Engineer: The binder covers a patch where helices meet a strand edge on a putative bacterial pterin-4-alpha-carbinolamine dehydratase.

The target is: MNTTDLVTKSCTPCQGGIPPMACEIAETYLGNVPGWELQDNATKLKRKFQFENFMGAMAFAQKVGILCETEGHHPDICFGWGYCKIVFQTHKINGLHENDFIMAAKVNEISDQ

The starting minibinder, 71 residues long, is: SLRERLEELVEKNFPEMRFEFMLRADDDGKFVIFESPEGDDDFNDDLNEEELEELLRLVHEFFMERIRRNS

How do they fit together?

Analyst: Every structure and outcome here is computed by a prediction model, with no experimental check. The binder's first strand pairs with target I77 and F79. Its first helix covers target F54, M55, M58 and W81, while its second helix and second strand meet the target's stretch from M58 to H74.

Engineer: Each variant builds on the running best and is compared with it. Take V to I at position 10, R to W at position 66 and R to K at position 69. Binder V10 touches target F54 and W81, R66 touches target Q62, and R69 has no regular partner.

Analyst: The combination is predicted to be neutral, so the starting design stays. I10 keeps both partners and W66 adds target K63 and I66, but the extra contact brings no net gain.

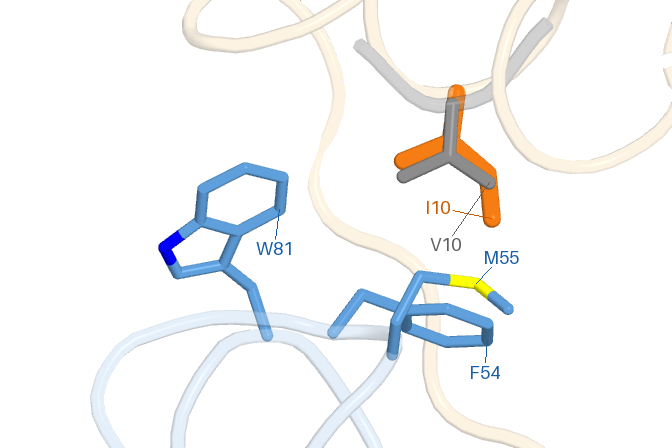
V to I at position 10 near target F54, M55 and W81, with the old side chain gray, the new one orange and target residues blue. Throughout, dashed lines are the polar contacts of just the one model drawn; the text goes by what most predictions agree on, which may be fewer bonds.

Engineer: What about E to N at position 11, L to V at position 23 and L to A at position 52? Only binder L23, in the first strand, has a steady contact, touching target I77 and hydrogen bonding to its backbone.

Analyst: This variant is superior by the score and becomes the running best. V23 keeps the backbone bond and now rests against target F79, while N11 grazes target W81. Valine suits strands and may steady the pairing, though no swap is isolated.

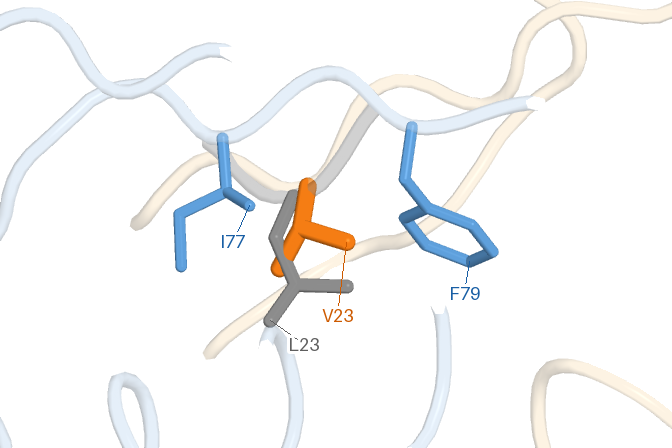
L to V at position 23, with target I77 and F79.

Engineer: Consider F to H at position 31, F to P at position 63 and E to Y at position 65. In the second strand, binder F31 meets target G65, E69 and H74. In the second helix, F63 meets target A61 and Q62, and E65 brushes that Q62.

Analyst: The predicted effect is strongly negative, and the binder has no reliable placement. Proline probably disrupts the helix, and histidine makes a hydrophobic contact more polar.

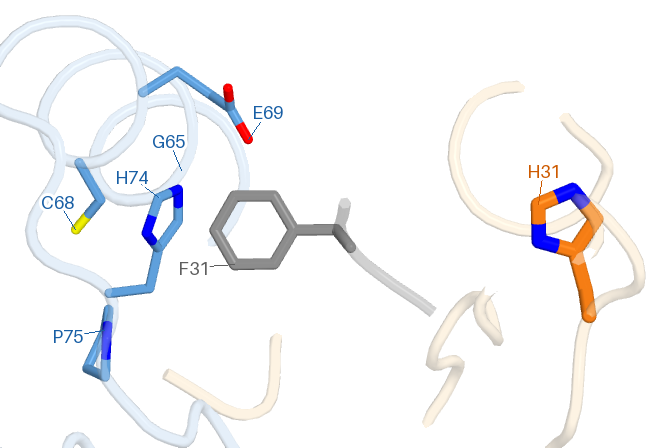
F to H at position 31, overlaid on the earlier pose, with target G65, E69 and H74.

Engineer: Next come V to W at position 10, V to F at position 23 and I to H at position 67. Their present target partners are F54 and W81; I77 and F79; and G65, I66 and E69, respectively.

Analyst: The calculation heavily disfavors them and cannot position the binder with confidence. Rings replace three compact aliphatic side chains, so crowding is plausible.

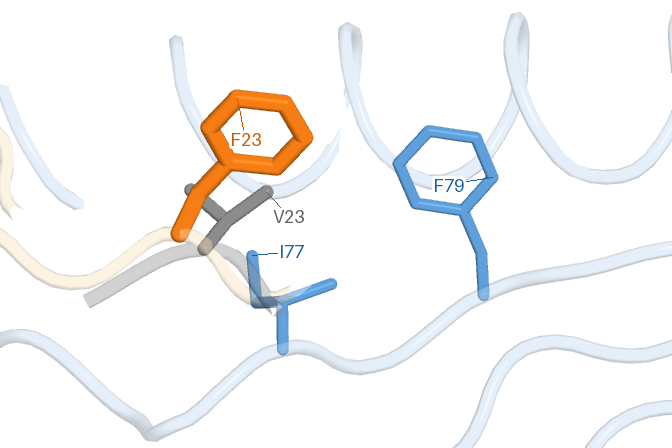
V to F at position 23, with target I77 and F79.

Engineer: And R to E at position 24 with R to K at position 66? Binder R24, in the first strand, forms a salt bridge with target D76, and R66 leans on target Q62.

Analyst: They are predicted to destabilize the complex greatly, leaving its arrangement uncertain. Glutamate would put a negative charge beside the target's aspartate, a likelier cause than the conservative lysine swap.

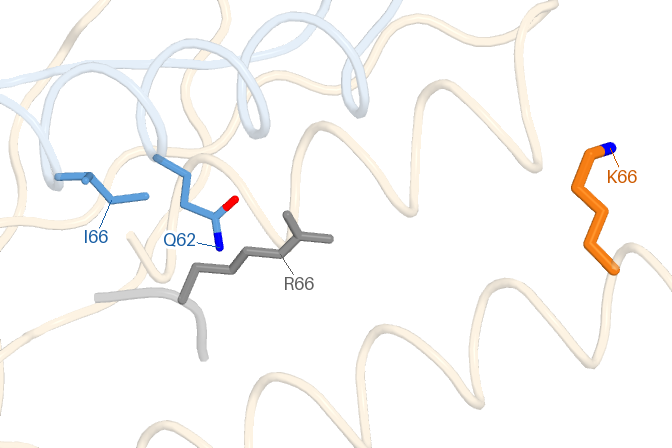
R to K at position 66, overlaid on the earlier pose, with target Q62 and I66.

Engineer: Now P to R at position 15, E to R at position 38 and E to T at position 51. These sit in the binder's first helix, a loop and the second helix, all without steady target contacts.

Analyst: The set is predicted to be beneficial and is carried forward. Only R38 reaches the target, just brushing Y83, so contacts explain little. Removing a helical proline or reducing the binder's negative charge might help.

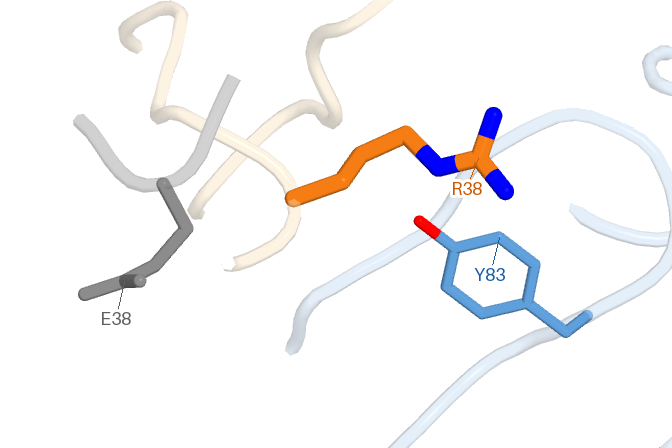
E to R at position 38, with target Y83.

Engineer: How about A to V at position 25, S to R at position 36 and V to L at position 59? Binder A25 touches target H74, S36 has no partner, and V59, in the second helix, meets target F54, M58 and F79.

Analyst: That variant is far inferior by the score. V25 and L59 keep their partners, but R36 lies near the likewise positive target K85, and binder F31 loses target H74. Repulsion and added bulk could both contribute.

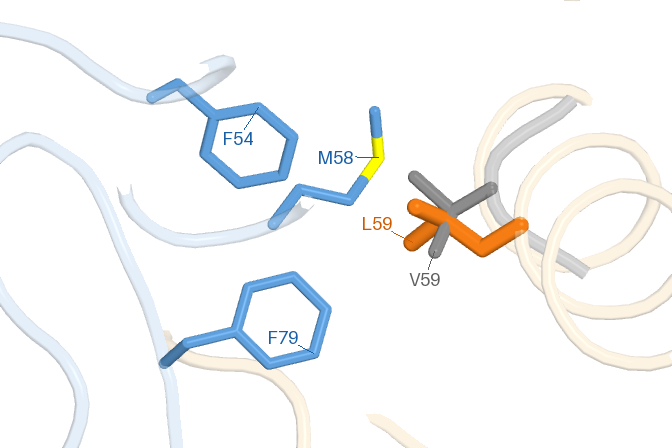
V to L at position 59, with target F54, M58 and F79.

Engineer: Suppose V to I at position 10 comes with F to M at position 14. Both first-helix residues touch target W81, and V10 also touches target F54.

Analyst: The pair is predicted to be highly deleterious. I10 retains its contacts, but M14 hardly reaches the tryptophan. Since isoleucine appeared in a neutral variant, I suspect the lost aromatic ring.

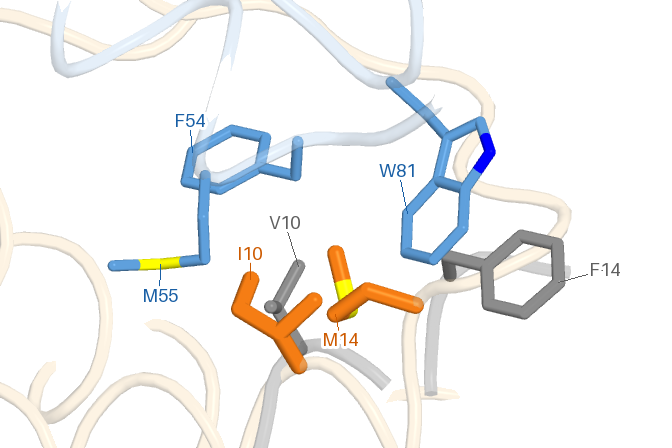
V to I at position 10 and F to M at position 14, with target F54, M55 and W81.

Engineer: What if V to I at position 10, beside target F54 and W81, accompanies R to F at position 24, whose arginine bridges to target D76?

Analyst: The calculation disfavors this by a wide margin. I10 keeps its partners and F24 still touches target D76, but without a salt bridge. Binder E20 also loses its bridge to target K85. The missing charge pairs may be responsible.

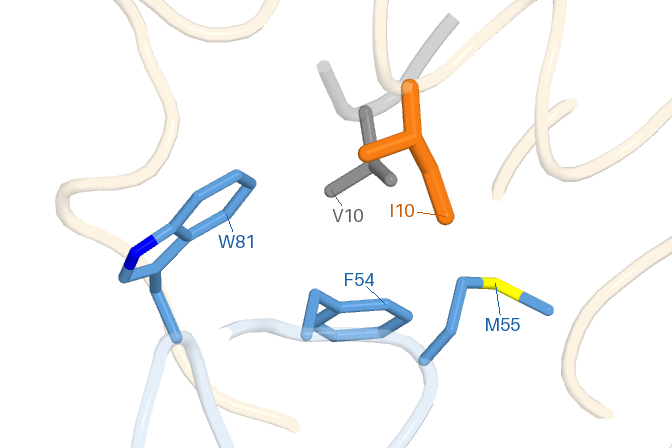
V to I at position 10, with target F54, M55 and W81.

Engineer: Take N to V at position 11 and V to E at position 23. Binder N11 now lies against target W81, and V23 shares a backbone bond with target I77.

Analyst: A large negative effect is predicted, with no dependable binding arrangement. Glutamate would probably bury a charge near hydrophobic target I77 and F79.

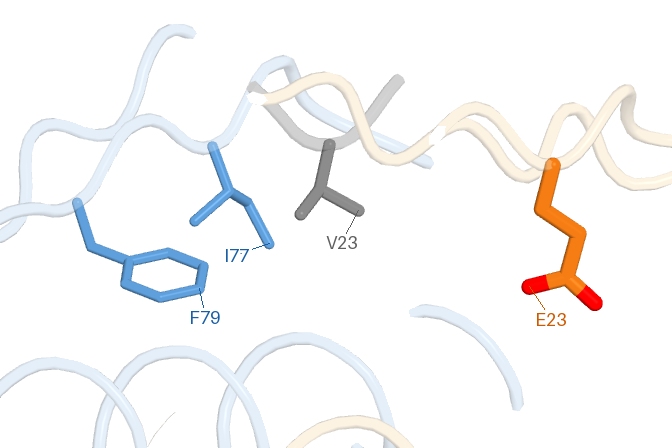
V to E at position 23, overlaid on the earlier pose, with target I77 and F79.

Engineer: Then there are F to T at position 21, F to L at position 62 and F to L at position 63. Binder F21 meets target F54 and F79, bonding to the latter's backbone. F62 covers target M58 and Q62, and F63 covers target A61, Q62 and F79.

Analyst: By the score, this is greatly inferior, and the model settles on no clear pose. Removing three rings together may hollow out the hydrophobic center, without showing which one matters.

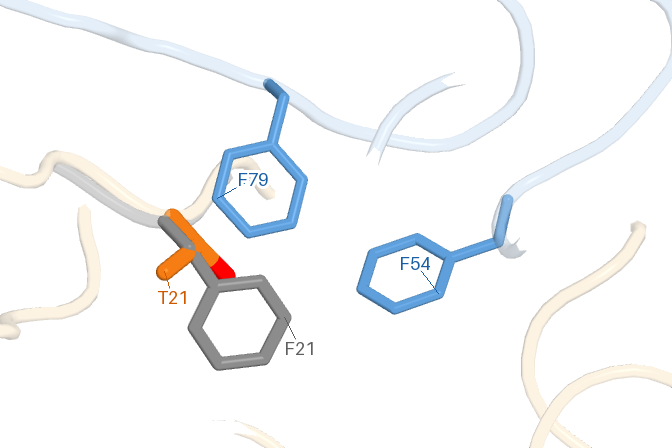
F to T at position 21, with target F54 and F79.

Engineer: What about M to V at position 22 and F to V at position 63? Binder M22 touches target D76 and C78, while F63 touches target A61, Q62 and F79.

Analyst: These are predicted to stabilize the complex, giving a new running best. V22 keeps target C78, V63 meets target M58, and binder S71 gains target E69. Binder E20 loses its bridge to target K85, so that bridge and the ring at 63 both look dispensable. Valine may favor the strand at 22, or let the helix settle differently at 63.

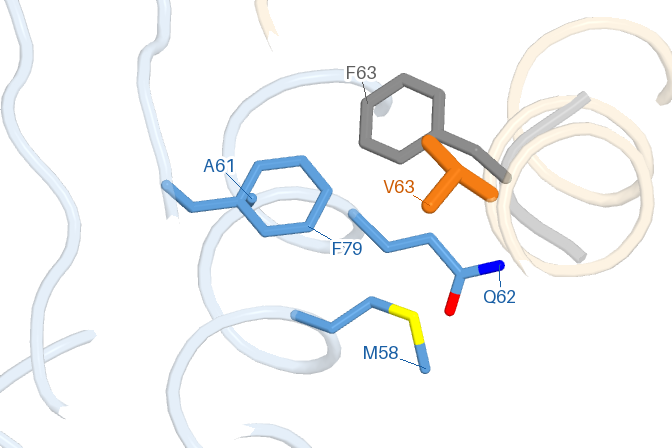
F to V at position 63, with target M58, A61, Q62 and F79.

Engineer: Consider L to F at position 6 and E to P at position 20. Binder L6, in the first helix, contacts target M58, and E20, in the first strand, hydrogen bonds to target Y83.

Analyst: The predicted effect is sharply negative, and the binder's placement is unresolved. Proline cannot make that side-chain bond and may distort the strand, though the larger F6 could also contribute.

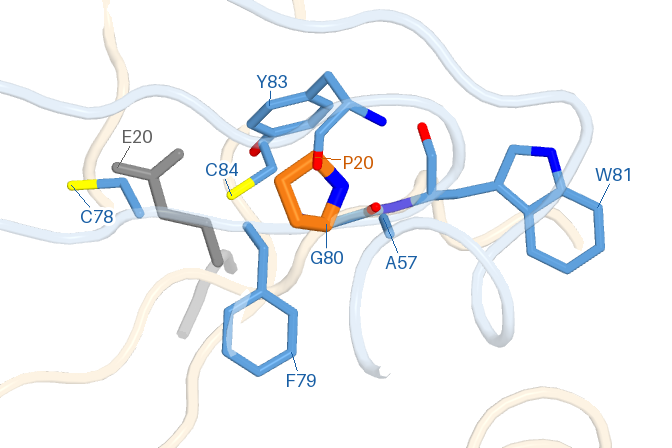
E to P at position 20, overlaid on the earlier pose, with target C78, F79, W81 and Y83.

Engineer: And L to F at position 6 with R to K at position 24? The old residues contact target M58 and bridge to target D76, respectively.

Analyst: They are strongly disfavored by the calculation. K24 touches the aspartate but makes no salt bridge, despite its charge, and F6 has no steady partner. Binder R3 and F14 lose target M55 and W81, while N11 gains backbone bonds to target F54 and M55, suggesting a shifted first helix. Either swap could be responsible.

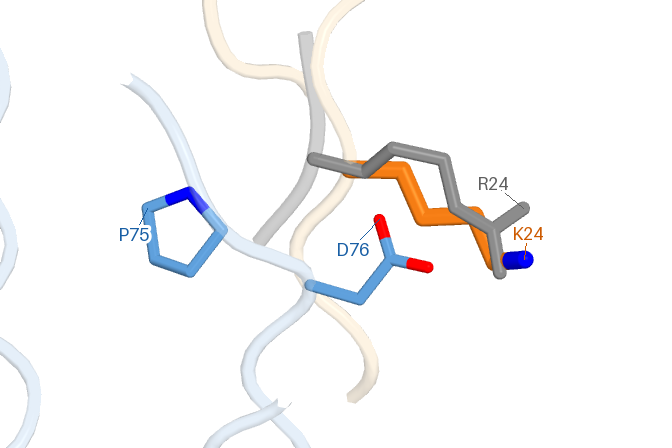
R to K at position 24, with target P75 and D76.

Engineer: Next are V to A at position 10, F to H at position 14 and R to Q at position 38. Binder V10 touches target F54, F14 touches target W81, and R38 grazes target Y83.

Analyst: Considerable destabilization of the complex is predicted. A10 and H14 keep those partners, Q38 has none, and binder I33 loses target F79. A smaller side chain and a more polar ring probably cover the target's aromatics less well.

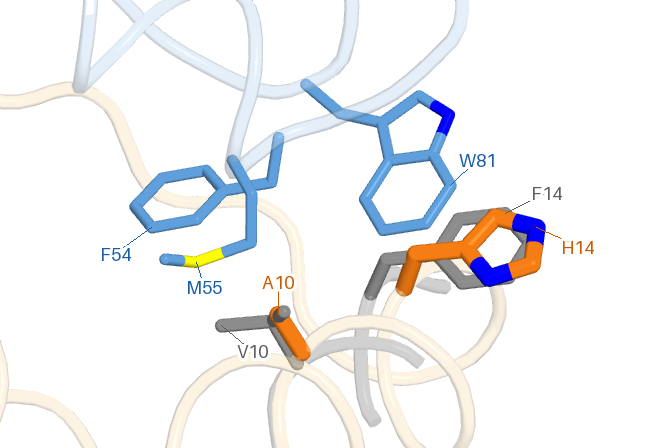
V to A at position 10 and F to H at position 14, with target F54, M55 and W81.

Engineer: How about M to V at position 17 and F to Y at position 31? Binder M17, in a loop, brushes target F54, and F31 nestles among target G65, C68, E69, H74 and P75.

Analyst: The variant is predicted to be very deleterious. V17 loses its contact, and Y31 retains only target E69 and H74. The added hydroxyl may keep the ring from seating fully.

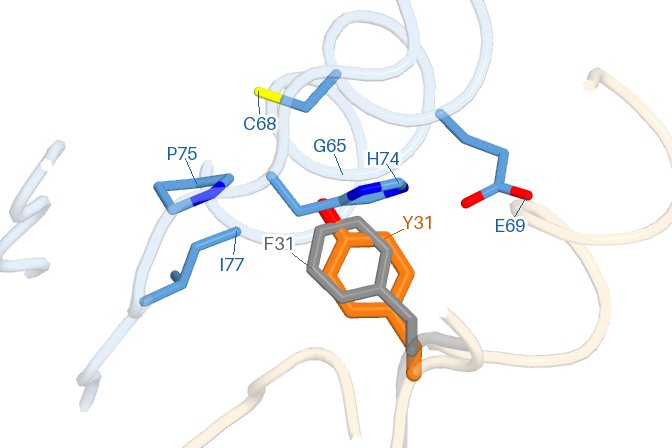
F to Y at position 31, with target G65, C68, E69, H74 and P75.

Engineer: Now E to Y at position 20, F to E at position 31 and I to Y at position 67. Binder E20 bonds to target Y83, F31 occupies that same pocket, and I67 lies over target G65.

Analyst: This comes out much inferior by the score, without a trustworthy pose. E31 would bring a like charge toward target E69, and Y67 may be too bulky against the target's helix.

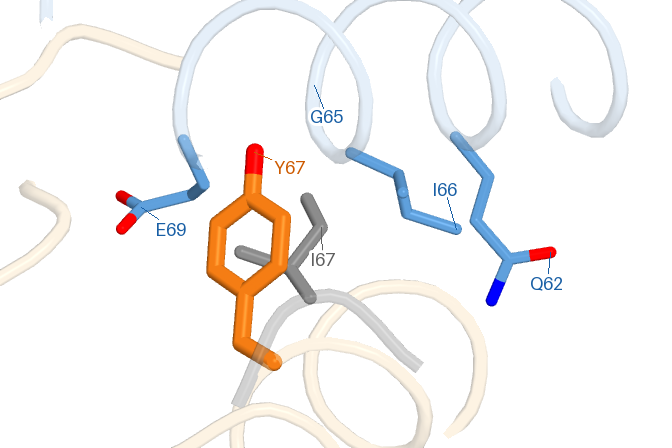
I to Y at position 67, with target Q62, G65, I66 and E69.

Engineer: Take R to S at position 3, F to N at position 31 and V to G at position 59. Binder R3 touches target M55, F31 sits between target G65 and H74, and V59 meets target F54, M58 and F79.

Analyst: The calculation disfavors these severely and leaves the binder's position in doubt. All three shrink a contacting side chain, and glycine may also loosen the second helix.

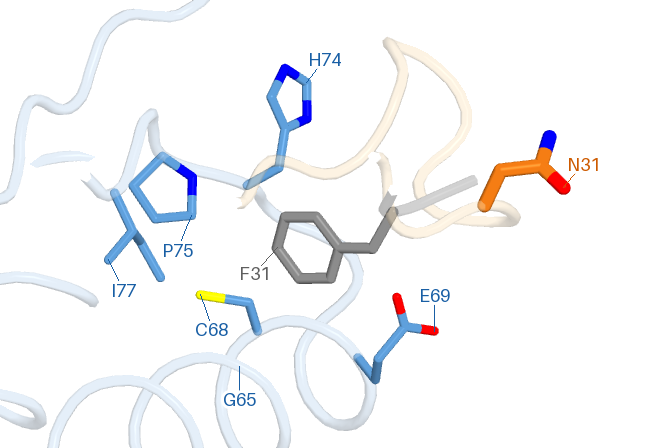
F to N at position 31, with target G65, C68, E69 and H74.

Engineer: What about L to F at position 56 and N to Y at position 70, both in the second helix? Binder L56 has no steady target partner, and N70 touches target I66.

Analyst: The predicted effect is positive, and both swaps are kept. Y70 stays on target I66, where a ring may offer more hydrophobic cover. F56 remains off the target but might help the binder's own packing. Neither can be credited alone.

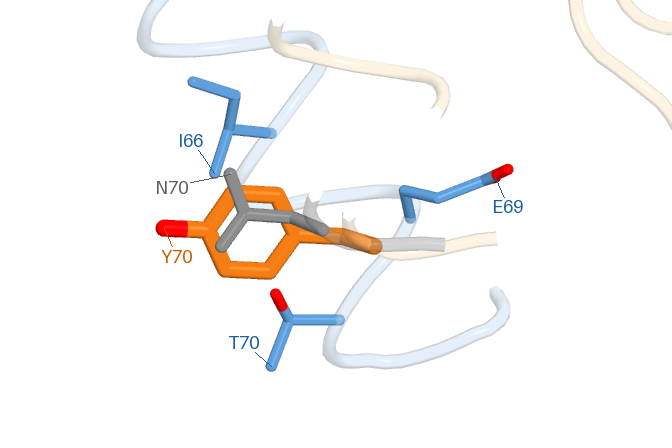
N to Y at position 70, with target I66, E69 and T70.

Engineer: Which design is best overall?

Analyst: That last variant, which is far superior to the start by the score and has a confidently predicted interface. It carries N11, R15, V22, V23, R38, T51, A52, F56, V63 and Y70.

Its sequence is: SLRERLEELVNKNFREMRFEFVVRADDDGKFVIFESPRGDDDFNDDLNEETAEELFRLVHEFVMERIRRYS

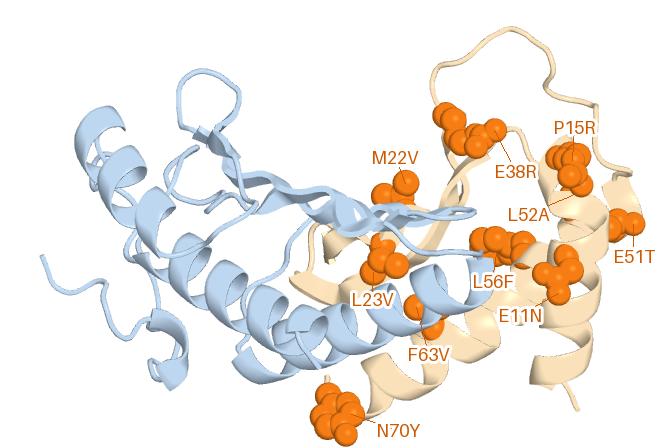
The whole final complex, with the target pale blue, the binder pale orange and side chains that differ from the start as orange spheres.

Engineer: So what does this target want from a binder?

Analyst: The swaps came in groups, so single-position lessons are inferences. The predictions favor a strand whose residues 21 and 23 pair with target F79 and I77, with phenylalanine at 21 and valines at 22 and 23. Beside them, they favor arginine at 24 for target D76 and glutamate at 20 for target Y83.

They also favor phenylalanine at binder position 14 against target W81, and at 31 in the pocket by target G65 and H74. Modest aliphatic side chains at binder positions 6, 10, 59, 63 and 67, along with F62, cover the target's helices, and tyrosine at 70 suits target I66.

The predictions argue against proline in the contacting strand or helix, negative charge at 23, 24 or 31, positive charge at 36 near target K85, and rings at 6, 10, 23 or 67. Even close substitutes, lysine at 24 and tyrosine at 31, lose contacts in the modelled complex.